Mutating an antibody Fv against a HicA family toxin

The target is a type II toxin-antitoxin system HicA family toxin from Berkelbacteria bacterium: MTERWPAFASTDLIRALRKLGFLVVPGGKGSHTKLVHPRHSGALTIPQSKSLGRGIRAALLKQIHAMGVDLSALKRSL

The starting Fv, with VH and VL each numbered sequentially: VH: QVQLVQSGAEVKKPGSSVKVSCKASGGTFRKSEISWVRQAPGQGLEWMGGIFPRFGIANYAQKFQGRVTITADESTSTAYMELSSLRSEDTAVYYCAREENKGGSYFLAYWGRGTLVTVSS VL: DIQMTQSPSTLSASVGDRVTITCRASEGTYYSVAWYQQKPGKAPKLLIYKDSTLQSGVPSRFSGSRSGTEFTLTISSLQPDDFATYYCQQAYYVPYTFGGGTKVEIK

The two are predicted to dock like this:
């Protein structure tokens, strides 16, 4: 997970995850959006942001990868 | 063993709606996506959408967004597909199909026999 | 949407022939291509999943492979039961699109 990533908004990430079969589900707090994938365990909670900070972006990508998602496919969908 | 039993053939007039049922037996209804795939006479397969009964959430192909509603009833292990504003081009066999989750991937391992919907004036 | 361009649309072959059917995906996929067989008046039947894995109960003369974005279904020695229409499907990106189909006919 050392590959460089472009900056992206939370809405860009959510759109890419939905293309990969993620579902937006109830239970997000405030401006956060909660997503699950039916064929992976766990859930994502993504803060609303026009540009996700480097630290938050890295943490989310690490979590997405740990769920079993191919990050190359995610990157291509951004 | 998984079986999918679909409702019977229907003849509809343009502008009306149709609701096709798909009753699942065997396996775990809640945990697998039920998909709807149609095939017009002499044509190929077209994925319309699917529902995850566990979440009660459906995905749709953009072509059908706004005209199709896919639902599931866990208590009866039955999925439904309703298509509105029917046109003659909607004449097709409508299949339900269920995934088999192998290594986190989606594949339609189980199919109903299909429901012919004929739309004619 | 990912397009799956399947070729040929129709293929004439004799029993015993080696048959090759190709699908090209418009974008890369990740172990998510399946192949289905359909006979007239019947529902499709899953043959191959995850690009190359044979579904239980499917004869070993069927095989699948991938090279980049190109996916191939091969029947090593065509049998009478194999005259049918074959469809590829990608199931990694929503919506899960099918190829246009390949009808395998008796020569």
């Amino acid at each position: 997970m050392t590959e460089r990533w472009p900056a992206f908004a939370s809405t860009d990430l959510i759109r890419a995850l939905r293309k990969l079969g993620f579902l937006v589900v109830p239970g997000g707090k405030g401006s956060h959006t909660k997503l699950v994938h039916p064929r992976h365990s766990g859930a994502l909670t993504i803060p609303q942001s026009k540009s996700l900070g480097r630290g938050i972006r890295a943490a989310l990508l690490k979590q997405i990868h740990a769920m079993g998602v191919d990050l190359s496919a995610l990157k291509r969908s951004l | 063993q998984v079986q999918l039993v679909q409702s019977g053939a229907e003849v509809k007039k343009p502008g009306s709606s149709v609701k096709v049922s798909c009753k699942a037996s065997g396996g775990t209804f809640r945990k697998s996506e039920i998909s709807w795939v149609r095939q017009a006479p002499g044509q190929g397969l077209e994925w319309m959408g699917g529902i995850f009964p566990r979440f009660g959430i459906a995905n749709y192909a953009q072509k059908f967004q706004g005209r199709v509603t896919i639902t599931a009833d866990e208590s009866t292990s039955t999925a439904y597909m309703e298509l509105s504003s029917l046109r003659s081009e909607d004449t097709a066999v409508y299949y339900c199909a269920r995934e088999e989750n192998k290594g986190g991937s989606y594949f339609l391992a189980y199919w109903g026999r299909g429901t012919l919907v004929t739309v004619s004036s | 949407d990912i397009q799956m361009t399947q070729s040929p649309s129709t293929l004439s072959a004799s029993v015993g022939d080696r048959v090759t059917i190709t699908c090209r995906a418009s974008e890369g996929t990740y172990y998510s291509v399946a192949w289905y067989q359909q006979k007239p008046g019947k529902a499709p039947k899953l043959l191959i999943y995850k690009d190359s894995t044979l579904q239980s109960g499917v004869p070993s003369r069927f095989s699948g492979s991938r090279s980049g974005t190109e996916f191939t279904l091969t029947i090593s020695s065509l049998q009478p039961d194999d005259f049918a229409t074959y469809y590829c499907q990608q199931a990694y990106y929503v919506p899960y699109t099918f190829g246009g189909g390949t009808k395998v006919e008796i020569k």

All structures and effects on binding described here are computer predictions, not laboratory measurements.

1. What happens with VL p.Tyr30Asp in CDR-L1 and p.Tyr93Leu in CDR-L3? Result: The variant comes out about level in the prediction, so the starting design remains the baseline. VL Leu93 keeps the tyrosine's contacts with target helix residues Lys19 and Leu20, but loses Ala73 and the hydrogen bond to Arg76. VL Asp30 replaces a largely unengaged ring and brings a like charge near target Asp70. The contacts do not explain why these changes cost so little.

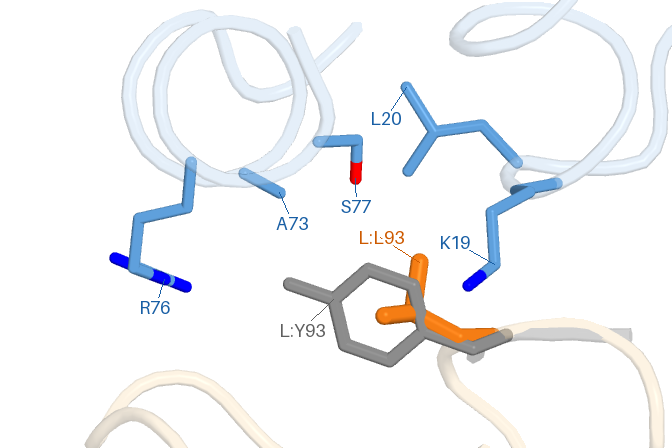
VL p.Tyr93Leu, with the old side chain gray, the new one orange, and target Lys19, Leu20, Ala73, Arg76 and Ser77 blue. These views use one predicted model apiece and draw its polar contacts as dashes; a bond that most other predictions lack is treated as absent in the text.

2. How does VH p.Asn59Asp in CDR-H2 fare? Result: It comes out far behind in the prediction. The asparagine only grazes target Leu23, and with aspartate the model cannot place the antibody reliably. A charge may be costly beside that hydrophobic residue.

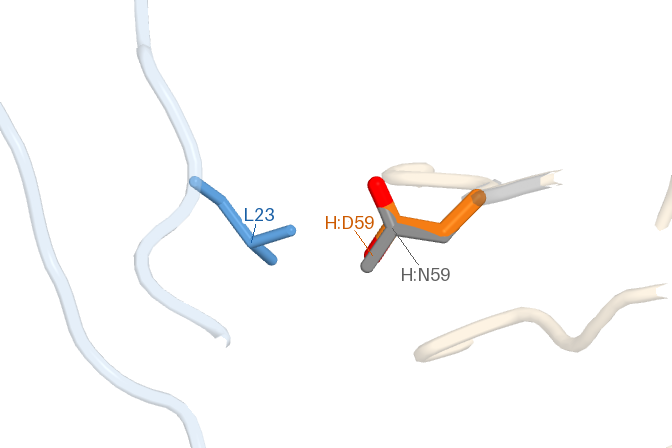
VH p.Asn59Asp near target Leu23, overlaid on the baseline pose.

3. What does VL p.Tyr93His do on its own? Result: The prediction puts it far behind, with no dependable binding geometry. The tyrosine lies against target Lys19, Leu20 and Ala73 and hydrogen-bonds to Arg76. Histidine, smaller and more polar, probably covers this patch less well than either tyrosine or leucine.

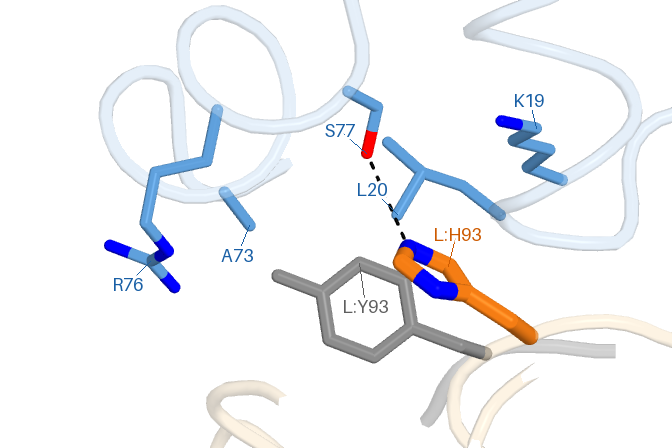
VL p.Tyr93His with target Lys19, Leu20, Ala73, Arg76 and Ser77.

4. What about VH p.Phe55Ile in CDR-H2? Result: This variant comes out behind in the prediction, and its placement is uncertain. The phenylalanine rests on target loop residues Leu23 and Val36. Isoleucine is also hydrophobic, so the shortfall may lie in its shorter, branched shape.

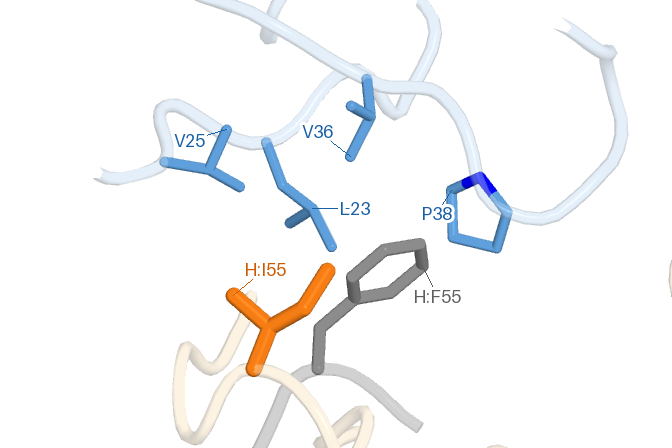
VH p.Phe55Ile with target Leu23, Val25, Val36 and Pro38.

5. How do VH p.Tyr106Pro in CDR-H3 and VL p.Tyr93Trp fare together? Result: The pair falls behind in the prediction, without a reliable pose. VH loses a ring that leans on target Arg39, and VL loses the hydroxyl that reaches target Arg76. Proline could distort the loop or tryptophan could crowd the helices, but their effects cannot be separated.

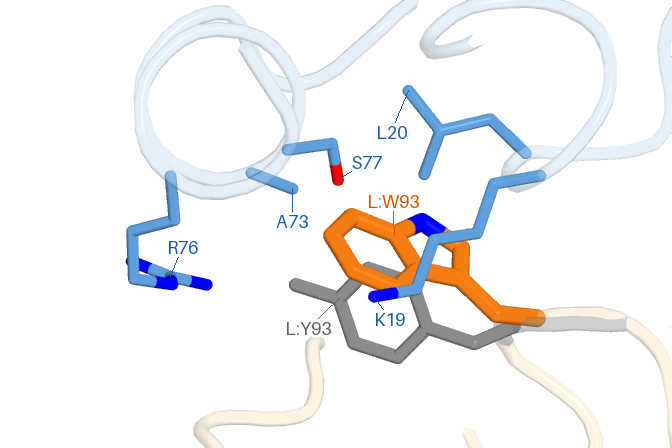
VL p.Tyr93Trp with target Lys19, Leu20, Ala73, Arg76 and Ser77, overlaid on the baseline pose.

6. What follows from VL p.Val94Thr in CDR-L3? Result: The variant lands far behind in the prediction and finds no settled pose. The valine's backbone hydrogen-bonds to that of target Lys19. Threonine could form the same bond, so this contact does not explain the drop, though the added polarity may matter.

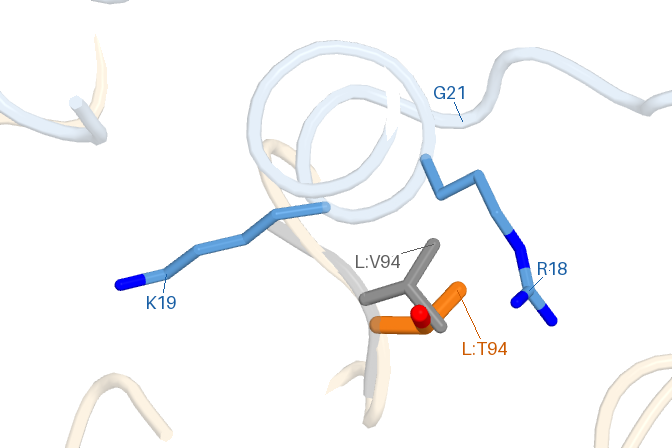
VL p.Val94Thr with target Arg18, Lys19 and Gly21, overlaid on the baseline pose.

7. How does VH p.Phe55Tyr compare? Result: It comes out ahead in the prediction and becomes the baseline. Tyrosine retains the contacts with target Leu23 and Val36 and adds Val25. Keeping the flat ring while extending its reach appears to cover this hydrophobic loop surface better.

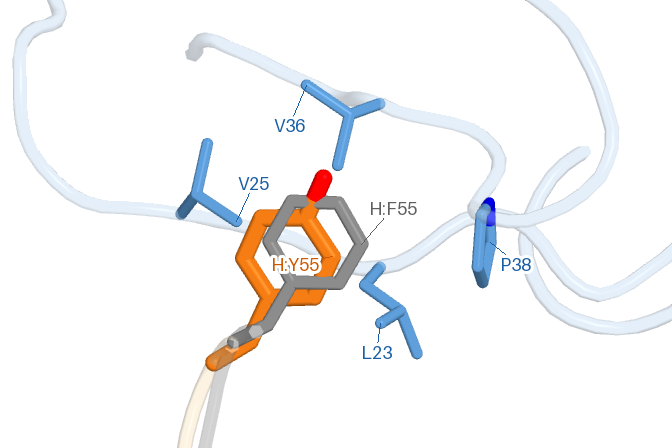
VH p.Phe55Tyr with target Leu23, Val25, Val36 and Pro38.

8. What comes of VH p.Tyr55Trp with VH p.Tyr106Asp? Result: In the prediction they come out far behind, with no trustworthy pose. A bulkier ring replaces the one lying on target Leu23, Val25 and Val36, and an acid replaces the ring against target Arg39. Aspartate could in principle pair with arginine, but no benefit shows, and either mutation may be responsible.

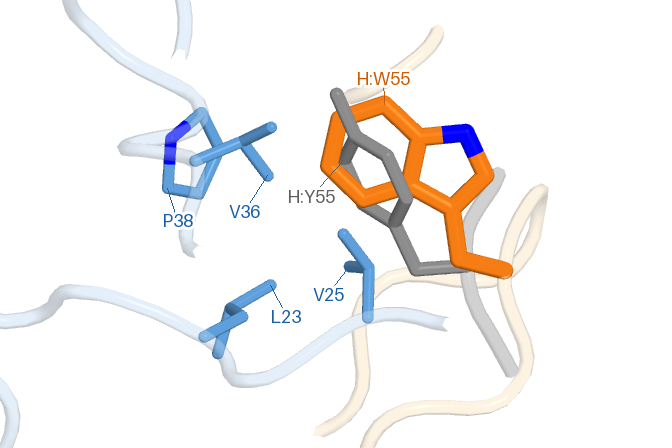
VH p.Tyr55Trp with target Leu23, Val25, Val36 and Pro38, overlaid on the baseline pose.

9. What does VL p.Tyr30Lys do? Result: The variant moves ahead in the prediction and is carried forward. In the preceding baseline the tyrosine touches target Asp70. Lysine makes no lasting contact, while VL Tyr93 gains one with target Lys19. Longer-range attraction to Asp70 might help, but aspartate was tolerated here in variant 1, so charge is at most a partial explanation.

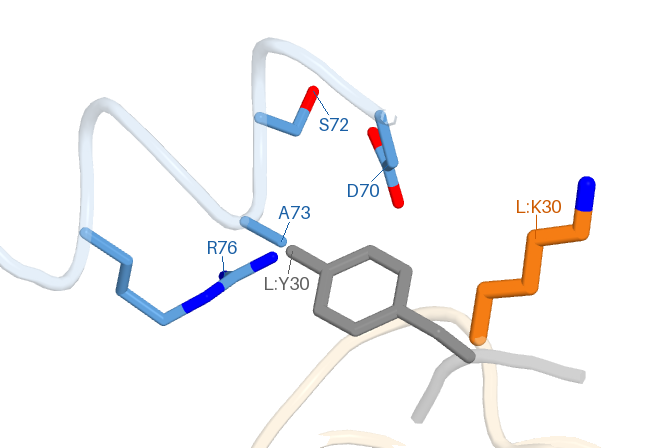
VL p.Tyr30Lys with target Asp70, Ser72, Ala73 and Arg76.

10. How does CDR-L3 respond to VL p.Tyr92Arg, p.Tyr93Thr and p.Val94Pro? Result: The combination comes out far behind in the prediction and cannot be placed with confidence. It removes the rings covering target Lys19, Leu20 and Ala73. Proline also lacks the amide hydrogen that may be needed for the backbone bond to target Lys19. No single mutation can be blamed.

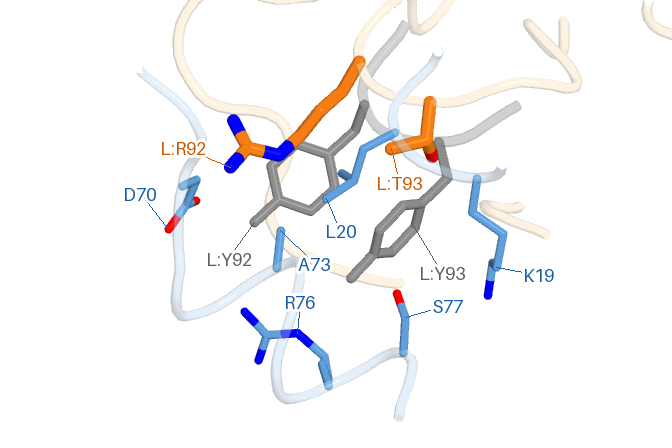
VL p.Tyr92Arg and p.Tyr93Thr with target Lys19, Leu20, Asp70, Ala73 and Arg76, overlaid on the baseline pose.

11. What about VL p.Tyr92His with VL p.Tyr93Glu? Result: The prediction places this variant far behind. VL His92 still meets target Ala73. VL Glu93 forms a salt bridge with target Lys19 but gives up Leu20 and Ala73, and VL Val94 no longer nestles against that lysine. An exposed ion pair seems a poor trade for hydrophobic cover, although the histidine may also contribute.

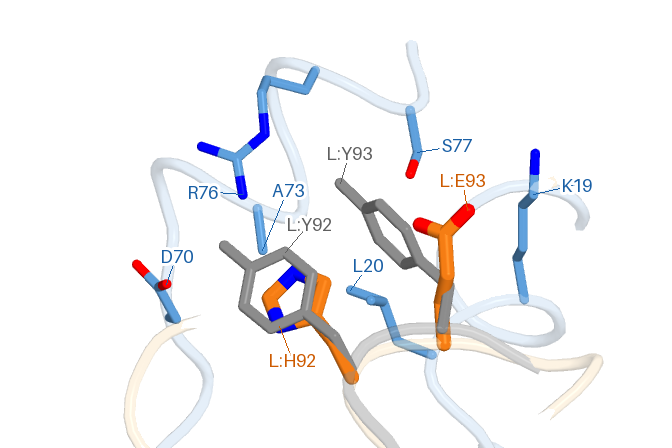
VL p.Tyr92His and p.Tyr93Glu with target Lys19, Leu20, Asp70, Ala73 and Arg76.

12. How do VH p.Gly104Lys and p.Tyr106Ala in CDR-H3 fare with VL p.Ala91Ser in CDR-L3? Result: Together they come out ahead in the prediction and form the new baseline. Where glycine only brushed target Arg39, VH Lys104 lies against target His40. VH Ala106 keeps just a light touch on Arg39, so the ring appears dispensable. VL position 91 has no stable contact before or after, and VL Val94 loses its packing with target Lys19. The His40 contact may help, but the credit belongs to the set.

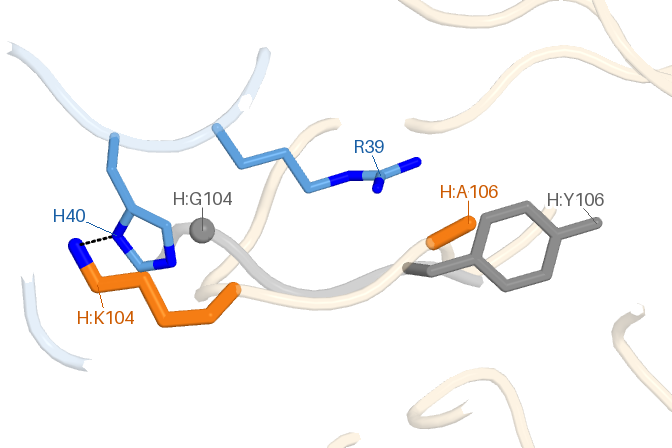
VH p.Gly104Lys and p.Tyr106Ala with target Arg39 and His40.

13. What happens with VH p.Ile57Val and p.Asn59Asp in CDR-H2, plus VL p.Lys30Leu? Result: This set trails far behind in the prediction. VH Val57 keeps the contact with target Leu23, VH Asp59 gains a salt bridge to target Arg18, and VL Leu30 skims target Asp70. Elsewhere, VH Lys104 leaves target His40 and VL Tyr96 loses its hydrogen bond to target Arg39. Since VH p.Asn59Asp also fell far behind alone, it is the leading suspect despite its salt bridge.

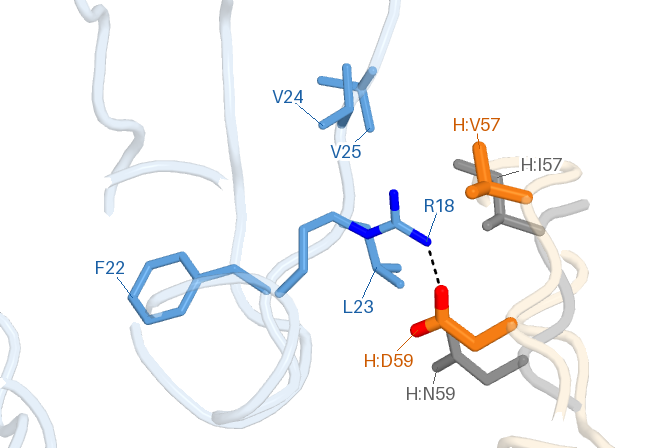
VH p.Ile57Val and p.Asn59Asp with target Arg18, Phe22, Leu23, Val24 and Val25.

14. What do VH p.Phe52Trp in CDR-H2 and p.Glu99Trp in CDR-H3 do? Result: The pair comes out ahead in the prediction and is adopted as the baseline. VH Trp52 keeps target Leu23 and Pro38, and trades Arg39 for Val36 and His37. VH Trp99 only grazes target Arg39, whose salt bridges to VH Glu99 and Glu33 are both gone. That arginine now rests against VH Ala106 and hydrogen-bonds to the VL Ser91 backbone, while VH Asn101 bonds to the target Pro38 backbone. VH Tyr55 loses target Leu23, and VL Tyr93 loses target Lys19. A closer fit around the target loop plausibly outweighs the losses, though neither mutation is tested alone.

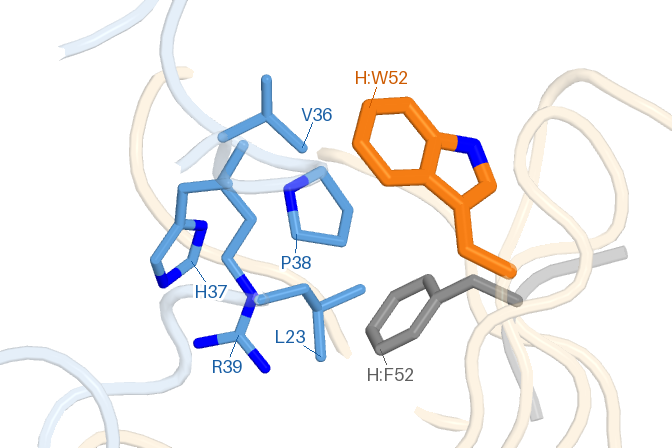
VH p.Phe52Trp with target Leu23, Val36, His37, Pro38 and Arg39.

15. How do VH p.Tyr55Trp, VH p.Ala106Glu and VL p.Val94Ile compare? Result: They come out far behind in the prediction. VH Trp55 keeps target Val25 but shifts from Val36 to Pro26. VH Glu106 adds a hydrogen bond to the target Arg39 backbone, and VL Ile94 keeps its backbone bond while reaching target Gly21. Despite further new contacts, VH Trp52 loses target His37, and the hydrogen bonds from VH Asn101 to target Pro38 and from VL Tyr93 to target Arg76 disappear. As in variant 8, the larger ring or the acid may disturb the fit.

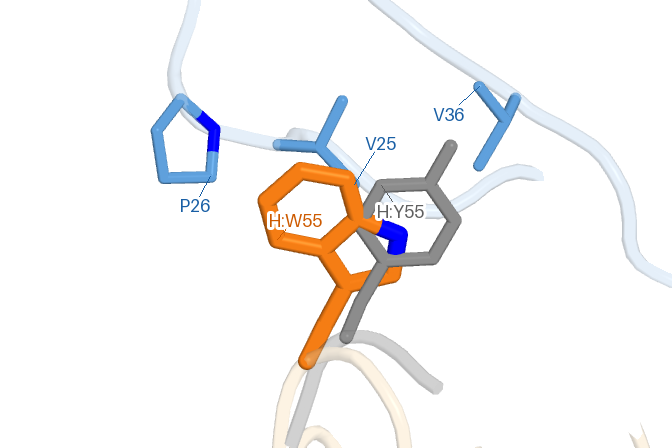
VH p.Tyr55Trp with target Val25, Pro26 and Val36.

16. What comes of VH p.Gly103Pro in CDR-H3 with VL p.Ser91Arg and p.Tyr93Asn? Result: The variant ends up far behind in the prediction, its pose unresolved. Proline stiffens a loop that brushes target Arg39, and VL Arg91 brings a like charge to a position whose backbone bonds to that arginine. VL Asn93 removes the ring that contacts target Leu20, Ala73 and Arg76. Any of these could account for the drop.

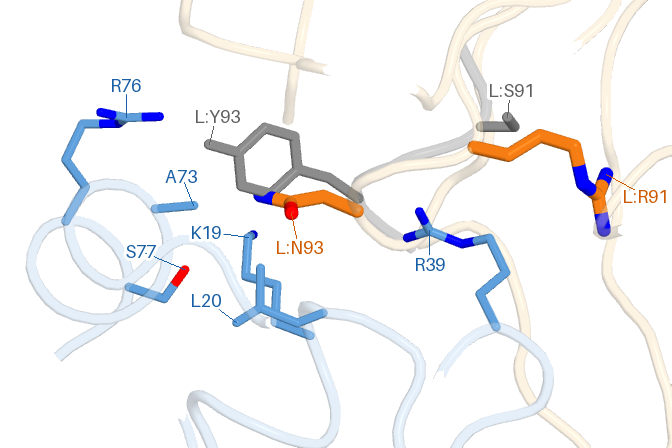
VL p.Tyr93Asn and p.Ser91Arg with target Lys19, Leu20, Arg39, Ala73 and Arg76.

17. What about VH p.Ser105Tyr in CDR-H3 with VL p.Tyr92Val? Result: The prediction shows roughly a tie, and the baseline stays. VH Tyr105 finds no lasting partner where serine grazed target Arg39. VL Val92 only skims target Leu20 and Ala73 and lacks the tyrosine's hydrogen bond to the Asp70 backbone. VH Lys104 loses target His40, and VL Tyr93 switches its hydrogen bond from target Arg76 to the Ala73 backbone. New contacts from the VL Gly28 backbone to target Arg76 and from VL Tyr96 to target Arg39 may compensate.

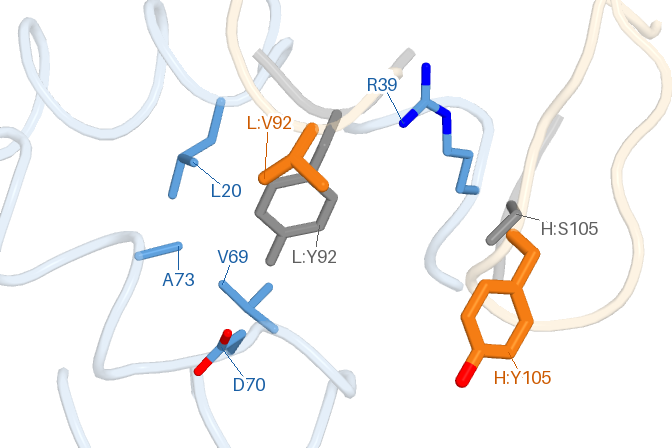
VL p.Tyr92Val and VH p.Ser105Tyr with target Leu20, Arg39, Val69, Asp70 and Ala73.

The best design overall is variant 14, which comes out far ahead of the start in the prediction and has a confidently modelled interface. It carries VH p.Phe52Trp, p.Phe55Tyr, p.Glu99Trp, p.Gly104Lys and p.Tyr106Ala, with VL p.Tyr30Lys and p.Ala91Ser.

Its sequence is: VH: QVQLVQSGAEVKKPGSSVKVSCKASGGTFRKSEISWVRQAPGQGLEWMGGIWPRYGIANYAQKFQGRVTITADESTSTAYMELSSLRSEDTAVYYCARWENKGKSAFLAYWGRGTLVTVSS VL: DIQMTQSPSTLSASVGDRVTITCRASEGTKYSVAWYQQKPGKAPKLLIYKDSTLQSGVPSRFSGSRSGTEFTLTISSLQPDDFATYYCQQSYYVPYTFGGGTKVEIK

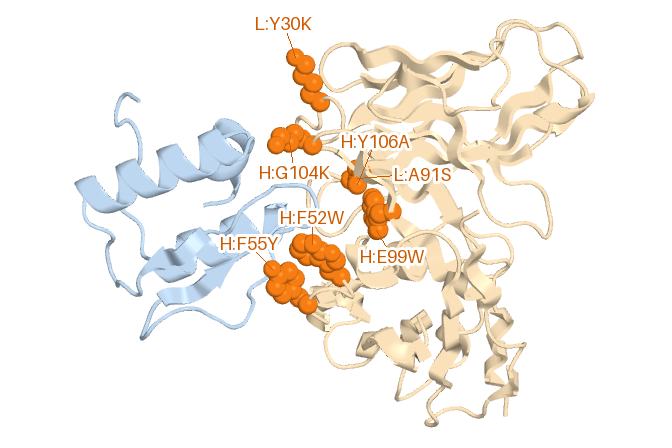
The whole final complex, with the target pale blue, the binder pale orange and side chains that differ from the start as orange spheres.

What does this target want from a binder? The predictions favor aromatic cover of its loop surface around Leu23, Val25 and Val36 to Pro38, supplied by VH Trp52 and Tyr55, with VH Ile57 and uncharged Asn59 against Leu23. Around target Pro38 to His40, they favor packing and backbone hydrogen bonds involving VH Asn101, Lys104 and Ala106 and VL Ser91. Salt bridges to target Arg39 appear dispensable.

On the target helices, the predictions favor tyrosine at VL 93 over Leu20 and Ala73, and valine at VL 94 with its backbone bond to Lys19. VL Tyr92 adds cover but seems more replaceable. VL Glu27 pairs with target Arg76, and lysine is preferred to tyrosine at VL 30.

They disfavor aspartate at VH 59, isoleucine at VH 55, histidine at VL 93 and threonine at VL 94. Tryptophan at VH 55, acids at VH 106, other small polar or charged residues at VL 93 and prolines in the CDR3 loops also fall behind, though only in combinations. Throughout, a close fit seems to serve predicted binding better than an added salt bridge.